The target is the HepT-like domain-containing protein from Microcystis, and the binder is a nanobody.

Target sequence: MTNLSIQDRINQELNKIFQALQQLEIFLRELSHQSNVMYQNALINSIALNLHGVYTGIERIFEAIAKKIDQRFPTGDKWHRDLLEQMSVDIPRVRKAVITEETRLILDELRRFRQIED

Starting nanobody sequence: QVQLQESGGGLVAAGGSLRLSCAASGNTSNIFAMGWYRQAPGKERELVASITYDGSTFYADSVKGRFTISRDNAKNTVYLAMASLKPEDTAVYYCAADDRFALLDLGPFLFGGRYWGQGTQVTVSS

The predicted pose of the binder on its target:
Amino acid sequence: MTNLSIQDRINQELNKIFQALQQLEIFLRELSHQSNVMYQNALINSIALNLHGVYTGIERIFEAIAKKIDQRFPTGDKWHRDLLEQMSVDIPRVRKAVITEETRLILDELRRFRQIED
Amino acid sequence: QVQLQESGGGLVAAGGSLRLSCAASGNTSNIFAMGWYRQAPGKERELVASITYDGSTFYADSVKGRFTISRDNAKNTVYLAMASLKPEDTAVYYCAADDRFALLDLGPFLFGGRYWGQGTQVTVSS
């Protein structure tokens, strides 16, 4: 049985996130040069899939930080939004903010987009 | 706060080989990934290859089987071994680095938080 430390768990998710972000970079560049509607739609679908993967990977990391570092996980029907807020603030004597307010807003848009696409 | 220095570029005949190096200095402890981008005249900068802290690699389809990225963590240096070079590989090659916090904050891809070197010219003559 392999036990993963929080650091190893975060790094594994970061590998997946990094890979998805690189795919996004490639697909966005290809989309900007594509005039064929069928290929554009294929690229848009690939972009959406990778955006979903980026958001999901980030949320998993935030869940791990909240549980193992902050030792406080938001509850209730808005816990996804509350988790993003928790990651955007300093927790005195525990840790600095993980993301900026600007990034929190973008991730909140991706969260809503994910739910629409589901 | 991270500085990247490329070396190893030059002029080479088609079919030849070159090895690029990129040394990172400064606050390097949180570097998660390093990689190579290239920009040919009149074209956009494109990803060539990347390597993460644990050795996972990625290659653009155009260079698979010809280029190899590797790292020396003790020296904070990445290498790009380029073989079977073609005239279309002619470009300025840039080293890039991403740290863990910038990746979580989406900085490198949305807000320009990626570290870049100054670039090194590779010219492949026919």

Every structure and every verdict on binding here is computed, and no experiment stands behind any of them.

## Trial 1: Ser50 and Phe109

Residues are numbered sequentially along each chain, and "the reference" means the best design so far, here the starting nanobody. In its CDR2, Ser50 packs against the target's Phe18 and hydrogen-bonds to the target's Gln22. In CDR3, Phe109 packs on the target's Leu21 and Glu25. Is binding predicted to be impaired by Ser50→Thr/Phe109→Met?

Result: Not at all; it is predicted to be enhanced, and this variant becomes the reference. Thr50 keeps both of the serine's contacts, as its hydroxyl allows. Met109 keeps Leu21 but loses Glu25, and binder residues Leu104 and Asp105 each drop a contact, with the target's Val98 and Ile99. The contact changes therefore don't explain the gain, and the two swaps can't be separated.

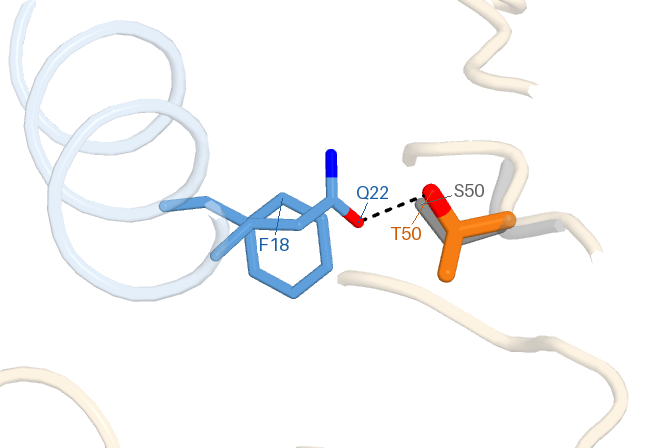
Ser50→Thr beside the target's Phe18 and Gln22, with the old side chain in gray, the new one in orange and the target's residues in blue. Here and below, any dashes link polar atoms that lie close in one sampled model; the text goes by what most predictions agree on, which may be fewer bonds.

## Trial 2: Thr52 and Phe58

Both residues sit in CDR2. Thr52 hydrogen-bonds to the target's Asn15 and packs on its Phe18, while Phe58 lies against the target's Gln22 and Ile26. Assuming the Thr52→Gln/Phe58→Thr variant were built, would it beat the reference at binding the target?

Result: Probably not; it is predicted to fall far short, and the reference stands. The model finds no dependable placement for the variant, so no new contacts can be read. A likely contributor is the loss of Phe58's broad nonpolar ring, which the small, polar threonine can't replace.

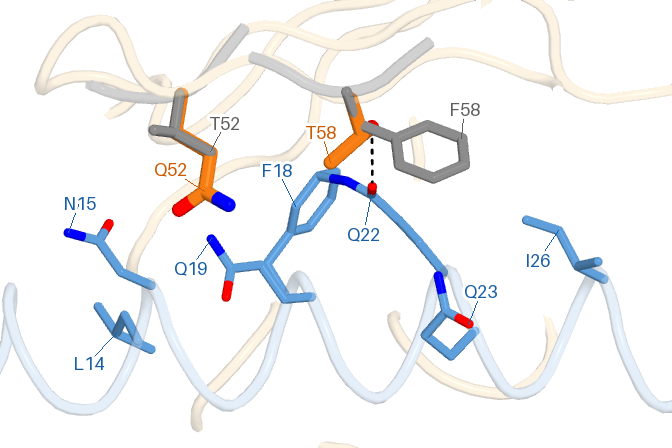
Thr52→Gln and Phe58→Thr, with target residues including Asn15, Phe18, Gln22 and Ile26.

## Trial 3: Phe32 and Asp105

Phe32, in CDR1, packs on the target's Leu14, Asn15 and Phe18. Asp105, in CDR3, hydrogen-bonds to the target's Thr100, both backbone and side chain, and to its Thr103. Does the Phe32→Tyr/Asp105→Thr variant retain less predicted affinity for the target than the reference?

Result: Yes, it is expected to retain much less, so the reference is unchanged. The variant has no trustworthy modelled pose. Tyrosine brings a polar hydroxyl to a largely nonpolar spot, and threonine is shorter than aspartate and uncharged; either could plausibly hurt, and this pairing can't say which does.

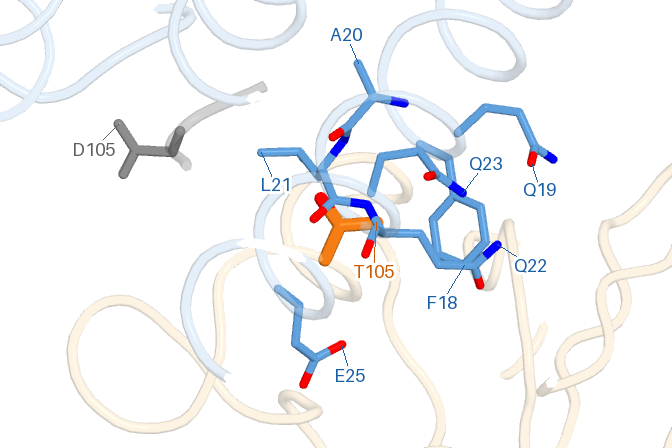
Asp105→Thr, with the variant laid onto the earlier design's pose, near target residues including Phe18, Leu21, Gln22 and Glu25.

## Trial 4: Tyr53 and Leu104

Tyr53, in CDR2, packs on the target's Asn11. Leu104, in CDR3, nestles against the target's Leu14 and Ile61. Claim: the Tyr53→Phe/Leu104→Phe variant and the reference are predicted to bind the target about equally. True or false?

Result: False; the variant is predicted to bind far worse, and the reference is kept. Its placement is too uncertain to show replacement contacts. Phenylalanine is as nonpolar as leucine but larger, so crowding at position 104 is a reasonable guess. The Tyr53 swap removes only a hydroxyl, and the listed contacts don't show what that costs.

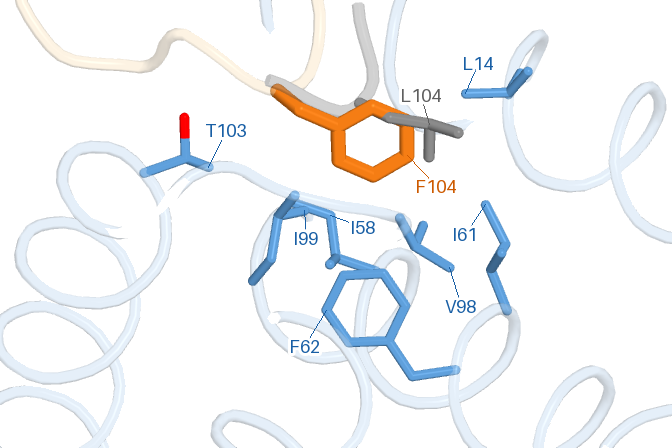
Leu104→Phe, with target residues including Leu14, Ile58, Ile61 and Val98.

## Trial 5: Thr50, Arg100 and Asp105

Thr50 packs on the target's Phe18 and hydrogen-bonds to its Gln22. In CDR3, Arg100 hydrogen-bonds to the target's Asn11 and packs on its Leu14, while Asp105 hydrogen-bonds to the target's Thr100 and Thr103. Is binding predicted to be impaired by Thr50→Ser/Arg100→Gly/Asp105→Asn?

Result: Yes, severely impaired by prediction, so nothing is carried forward. The model can't settle on a pose. Serine at 50 merely restores the starting residue, and asparagine can still hydrogen-bond. Glycine, by contrast, has no side chain to replace arginine's contacts, which makes Arg100 the likelier loss, though the trial doesn't isolate it.

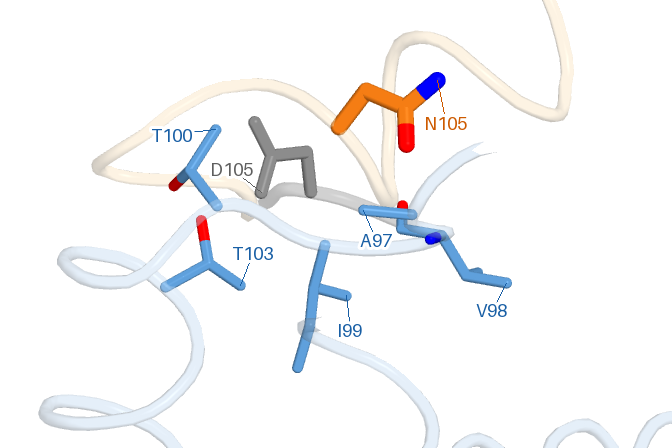
Asp105→Asn, with the target's Ala97, Val98, Ile99, Thr100 and Thr103.

## Trial 6: Leu104 and Asp105

These CDR3 neighbors do different jobs: Leu104 packs on the target's Leu14 and Ile61, and Asp105 hydrogen-bonds to the target's Thr100 and Thr103. Assuming the Leu104→Lys/Asp105→Gly variant were built, would it beat the reference at binding the target?

Result: Probably not; a large shortfall is predicted, and the reference holds. No reliable interface is modelled. Lysine would set a positive charge against nonpolar leucine and isoleucine, while glycine offers no side chain for hydrogen bonding. Both losses are plausible, and their shares are unknown.

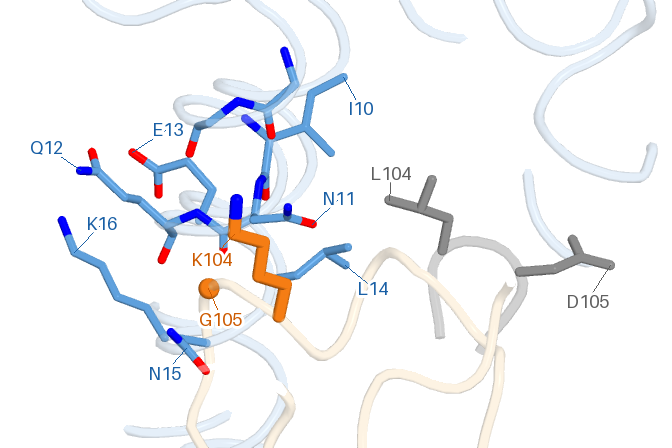
Leu104→Lys and Asp105→Gly, with the variant laid onto the earlier design's pose, near target residues including Asn11, Leu14 and Asn15.

## Trial 7: Arg100 and Leu104

Arg100 hydrogen-bonds to the target's Asn11 and packs on its Leu14, which Leu104 also touches along with the target's Ile61. Does the Arg100→Phe/Leu104→Ala variant retain less predicted affinity for the target than the reference?

Result: Yes, far less by prediction, and the reference remains in place. The variant's pose can't be trusted, so its contacts stay unknown. Phenylalanine can pack but its side chain can't hydrogen-bond as arginine's does, and alanine is nonpolar but probably too small to fill leucine's place.

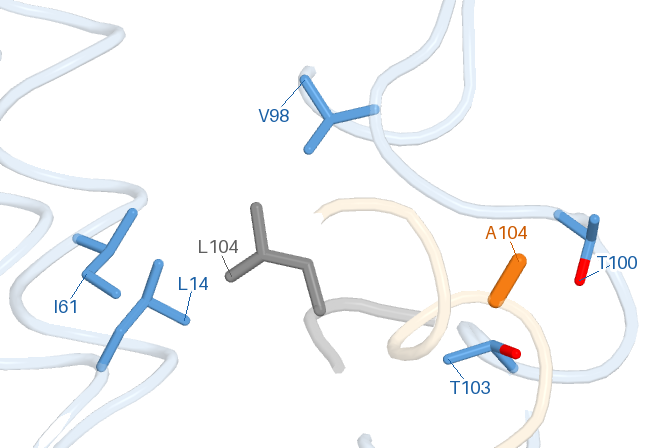
Leu104→Ala, with the variant laid onto the earlier design's pose, near the target's Leu14, Ile61, Val98, Thr100 and Thr103.

## Trial 8: Phe58 and Asp98

Phe58, in CDR2, packs on the target's Gln22 and Ile26. Asp98, at the start of CDR3, only grazes the target's Phe18. Claim: the Phe58→Ile/Asp98→Arg variant and the reference are predicted to bind the target about equally. True or false?

Result: False; the variant is predicted to bind much worse, leaving the reference as it was. There is no firm pose to inspect. Isoleucine stays nonpolar but lacks the aromatic ring, so position 58 may need the ring itself. Reversing the charge at 98 could also matter, and the trial can't separate the two.

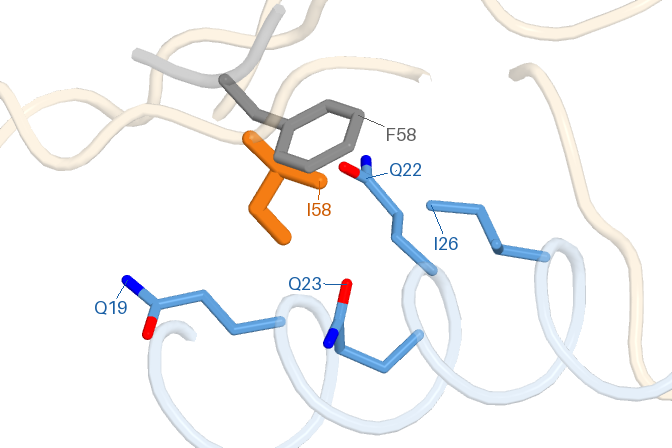
Phe58→Ile, with the target's Gln19, Gln22, Gln23 and Ile26.

## Trial 9: Asp54 and Phe111

Asp54, in CDR2, hydrogen-bonds to the target's Asn15. Phe111, late in CDR3, packs on the target's Glu102. Is binding predicted to be impaired by Asp54→Gly/Phe111→Asp?

Result: Yes, heavily impaired in the prediction, so the reference stays. The variant's modelled position is unreliable. Glycine removes the side chain that bonds to Asn15, and aspartate would bring a negative charge near the target's negative Glu102. The second change looks the harsher, but that is only an inference.

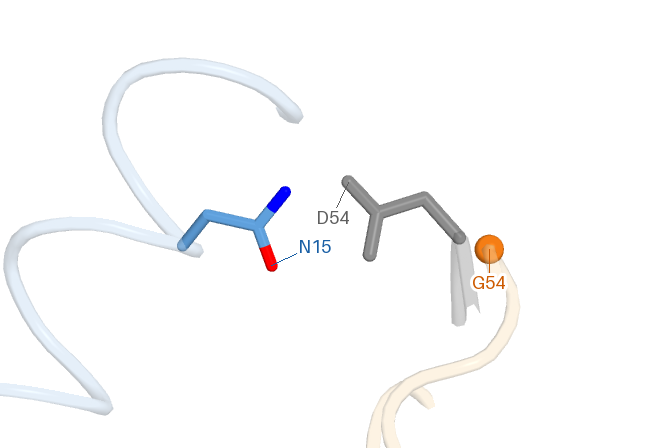
Asp54→Gly, with the variant laid onto the earlier design's pose, near the target's Asn15.

## Trial 10: Phe32 and Phe58

Two aromatic residues change here. Phe32 packs on the target's Leu14, Asn15 and Phe18, and Phe58 on its Gln22 and Ile26. Assuming the Phe32→Tyr/Phe58→Asp variant were built, would it beat the reference at binding the target?

Result: Probably not; the prediction puts it far behind, and neither swap is kept. No pose emerges with confidence. Aspartate replaces a nonpolar ring with a small charged group next to isoleucine, a poor match, while the effect of the added hydroxyl at 32 remains unisolated.

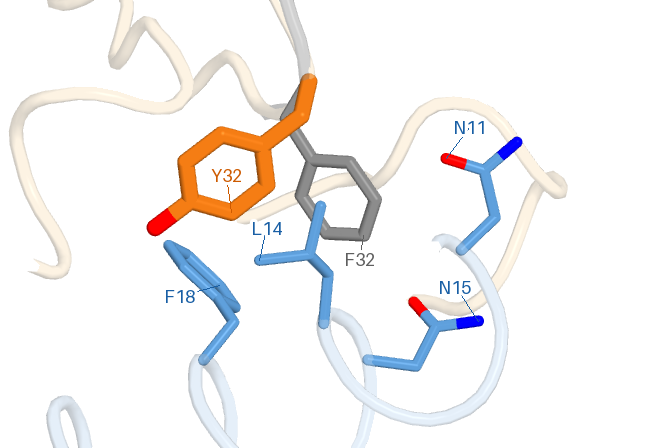
Phe32→Tyr, with the variant laid onto the earlier design's pose, near the target's Asn11, Leu14, Asn15 and Phe18.

## Trial 11: Thr50 and Tyr53

In CDR2, Thr50 packs on the target's Phe18 and hydrogen-bonds to its Gln22, and Tyr53 packs on the target's Asn11. Does the Thr50→His/Tyr53→Arg variant retain less predicted affinity for the target than the reference?

Result: Yes, it is predicted to retain far less, and the reference carries on. The model offers no solid placement. Histidine is much bulkier than threonine or the original serine, so it may not fit at 50. Arginine at 53 gives up the aromatic ring for a charge, and its share of the loss is unclear.

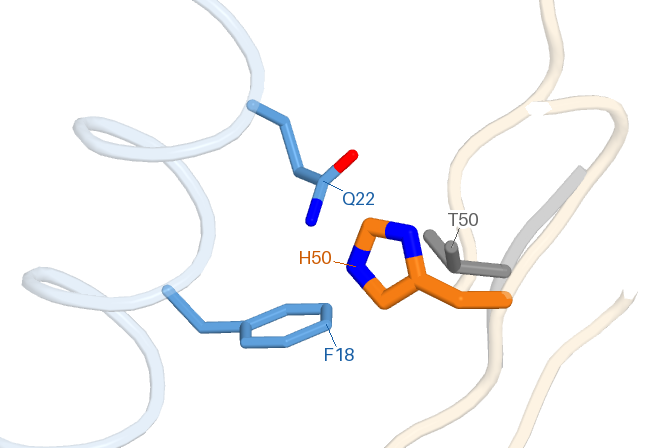
Thr50→His, with the target's Phe18 and Gln22.

## Trial 12: Tyr53 and Phe58

Tyr53 packs on the target's Asn11, and Phe58 covers the target's Gln22 and Ile26. Claim: the Tyr53→Arg/Phe58→Ser variant and the reference are predicted to bind the target about equally. True or false?

Result: False; the variant is expected to bind far worse, and the reference is retained. Its contacts can't be read from so uncertain a model. Serine is small and polar, so it probably leaves the target's Ile26 poorly covered. Both positions lose an aromatic ring, and the damage can't be divided between them.

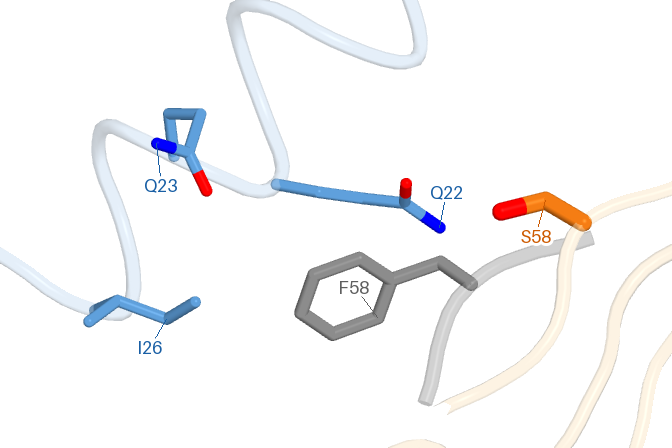
Phe58→Ser, with the target's Gln22, Gln23 and Ile26.

## Trial 13: Arg100 and Leu110

Both positions are in CDR3. Arg100 hydrogen-bonds to the target's Asn11 and packs on its Leu14, and Leu110 packs on the target's Ile106. Is binding predicted to be impaired by Arg100→Phe/Leu110→Gly?

Result: Yes, by a wide margin in the prediction, so the reference doesn't move. Again the modelling yields no usable pose. The swaps remove a hydrogen-bonding side chain at 100 and a nonpolar one at 110; each is a plausible cause, and neither is proven.

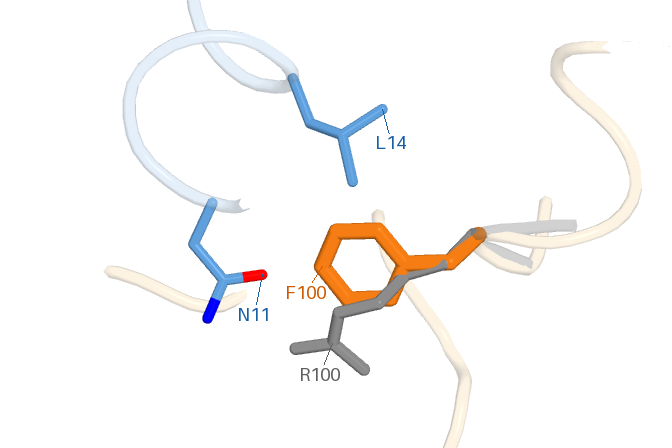
Arg100→Phe, with the variant laid onto the earlier design's pose, near the target's Asn11 and Leu14.

## Trial 14: Asp105 and Leu106

Asp105 hydrogen-bonds to the target's Thr100 and Thr103, and its CDR3 neighbor Leu106 packs on the target's Ile58 and Leu107. Assuming the Asp105→Asn/Leu106→Met variant were built, would it beat the reference at binding the target?

Result: Most likely, yes; it is predicted to bind better and becomes the reference. Asn105's side chain hydrogen-bonds to the backbone of the target's Val98 and Thr100 and to Thr103, and it packs on Ile99 and Thr103. Met106 keeps Ile58 and Leu107 and adds the target's Val54 and Leu110. Methionine's long, flexible, nonpolar side chain suits that greasy patch, though credit for the gain is shared.

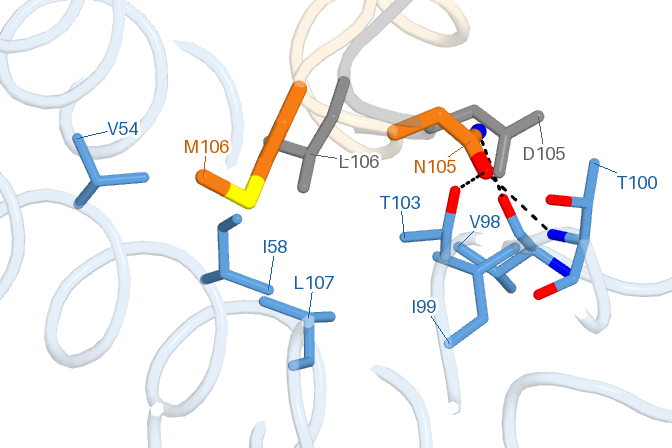
Leu106→Met and Asp105→Asn, with target residues including Val54, Val98, Thr100, Thr103 and Leu107.

## Trial 15: Ala33, Leu110 and Arg114

Ala33, in CDR1, packs on the target's Phe18. In CDR3, Leu110 packs on the target's Ile106, and Arg114 forms a salt bridge with the target's Glu25. Does the Ala33→Gln/Leu110→Ile/Arg114→Leu variant retain less predicted affinity for the target than the reference?

Result: Yes, a great deal less by prediction, and the Trial 14 design stays the reference. The variant can't be placed with confidence. Leucine can't pair with Glu25's negative charge, so the lost salt bridge is a fair suspect, but glutamine's extra bulk at 33 could be just as harmful.

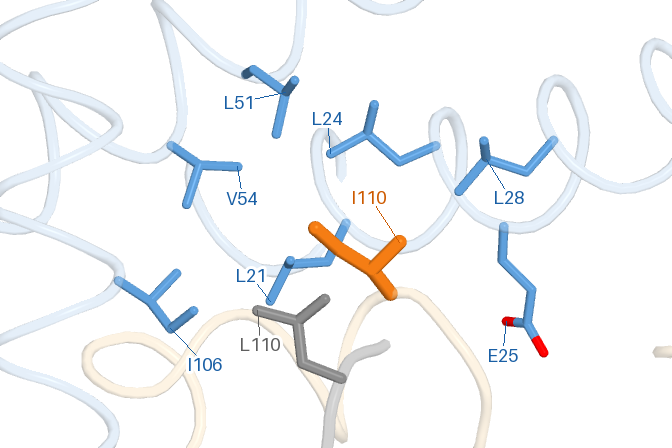
Leu110→Ile, with the variant laid onto the earlier design's pose, near target residues including Leu21, Leu24, Val54 and Ile106.

## Trial 16: Asp98, Leu103 and Pro108

All three lie in CDR3. Asp98 only brushes the target's Phe18, Leu103 packs on the target's Leu14 and Phe18, and Pro108 has no lasting contact with the target. Claim: the Asp98→Glu/Leu103→Ile/Pro108→Leu variant and the reference are predicted to bind the target about equally. True or false?

Result: False; the variant is predicted to bind better, and it becomes the reference. Ile103 keeps both contacts and adds the target's Ile17, a sensible nonpolar match. Glu98 and Leu108 gain nothing notable. Elsewhere, Met106 trades the target's Ile58 for Ile106, and Met109 leaves Leu21 and Leu24 for Glu102 and Ile106. The three swaps share the credit.

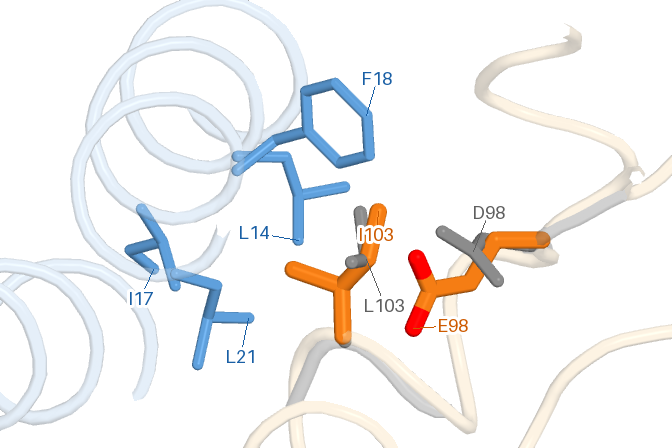
Leu103→Ile and Asp98→Glu, with the target's Leu14, Ile17, Phe18 and Leu21.

## Trial 17: Asp54 and Asn105

Asp54 now makes only slight contact with the target's Asn15. Asn105 hydrogen-bonds to the target's Thr103 and to the backbone of its Val98 and Thr100. Is binding predicted to be impaired by Asp54→Ser/Asn105→Leu?

Result: Yes, strongly impaired by prediction, so the reference is unchanged. No credible pose is available. Leucine's side chain can't form hydrogen bonds, so losing Asn105's network is the likelier cause, though the Asp54 swap came along with it.

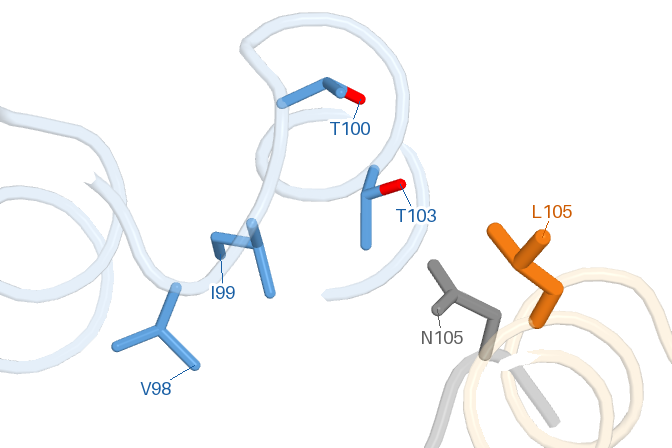
Asn105→Leu, with the target's Val98, Ile99, Thr100 and Thr103.

## Trial 18: Phe101 and Leu104

In CDR3, Phe101 packs on the target's Val98 and Thr100, and Leu104 on its Leu14 and Ile61. Assuming the Phe101→Trp/Leu104→Asp variant were built, would it beat the reference at binding the target?

Result: Probably not; it is predicted to fall well short, and the reference is kept. The model is unsure where the variant sits. Aspartate puts a negative charge against nonpolar Leu14 and Ile61, a likely problem, while the larger tryptophan's effect isn't isolated.

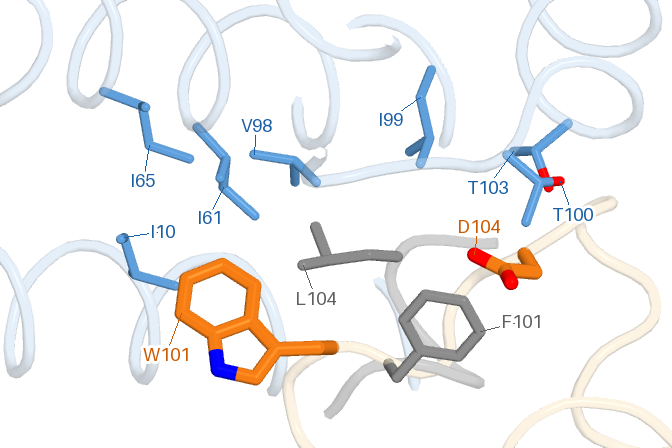
Phe101→Trp and Leu104→Asp, with target residues including Ile61, Val98, Thr100 and Thr103.

## What this target wants from a binder

The best design overall is the Trial 16 variant, predicted to bind far better than the starting nanobody.

Final nanobody sequence: QVQLQESGGGLVAAGGSLRLSCAASGNTSNIFAMGWYRQAPGKERELVATITYDGSTFYADSVKGRFTISRDNAKNTVYLAMASLKPEDTAVYYCAAEDRFAILNMGLMLFGGRYWGQGTQVTVSS

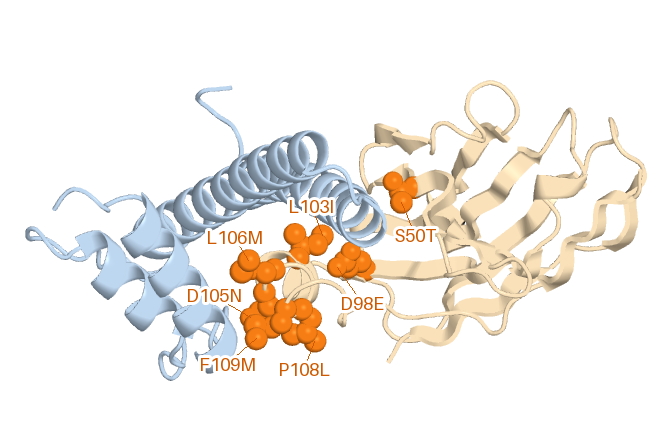
The whole final complex, with the target in pale blue, the binder in pale orange and the side chains that differ from the start as orange spheres.

The predictions favor a nonpolar, well-fitted surface edged with a few polar and charged contacts. At 104, leucine looks best: larger, smaller and charged replacements all accompany large predicted losses. At 58, phenylalanine seems important, since threonine, isoleucine, aspartate and serine all appear in failed variants. Phe32 and Tyr53 also look worth keeping, with less certainty about why.

Some positions accept change. Threonine at 50, isoleucine at 103 and methionine at 106 and 109 all appear in improved variants, which suggests small residues for 50 and flexible or branched nonpolar ones for the rest.

Position 105 favors a side chain that hydrogen-bonds around the target's Val98, Thr100 and Thr103; asparagine serves in the final design. Arg100 appears valuable for reaching the target's Asn11, and Arg114 for pairing with its Glu25. Glu44 and Glu46, never varied, form modelled salt bridges with the target's Arg29.

The predictions advise against charge in the nonpolar patch, bulk at 50, and the loss of side chains that bond to the target. Because every trial combined swaps, these lessons are strongest where several variants at one position agree, and weakest where a position was tried once.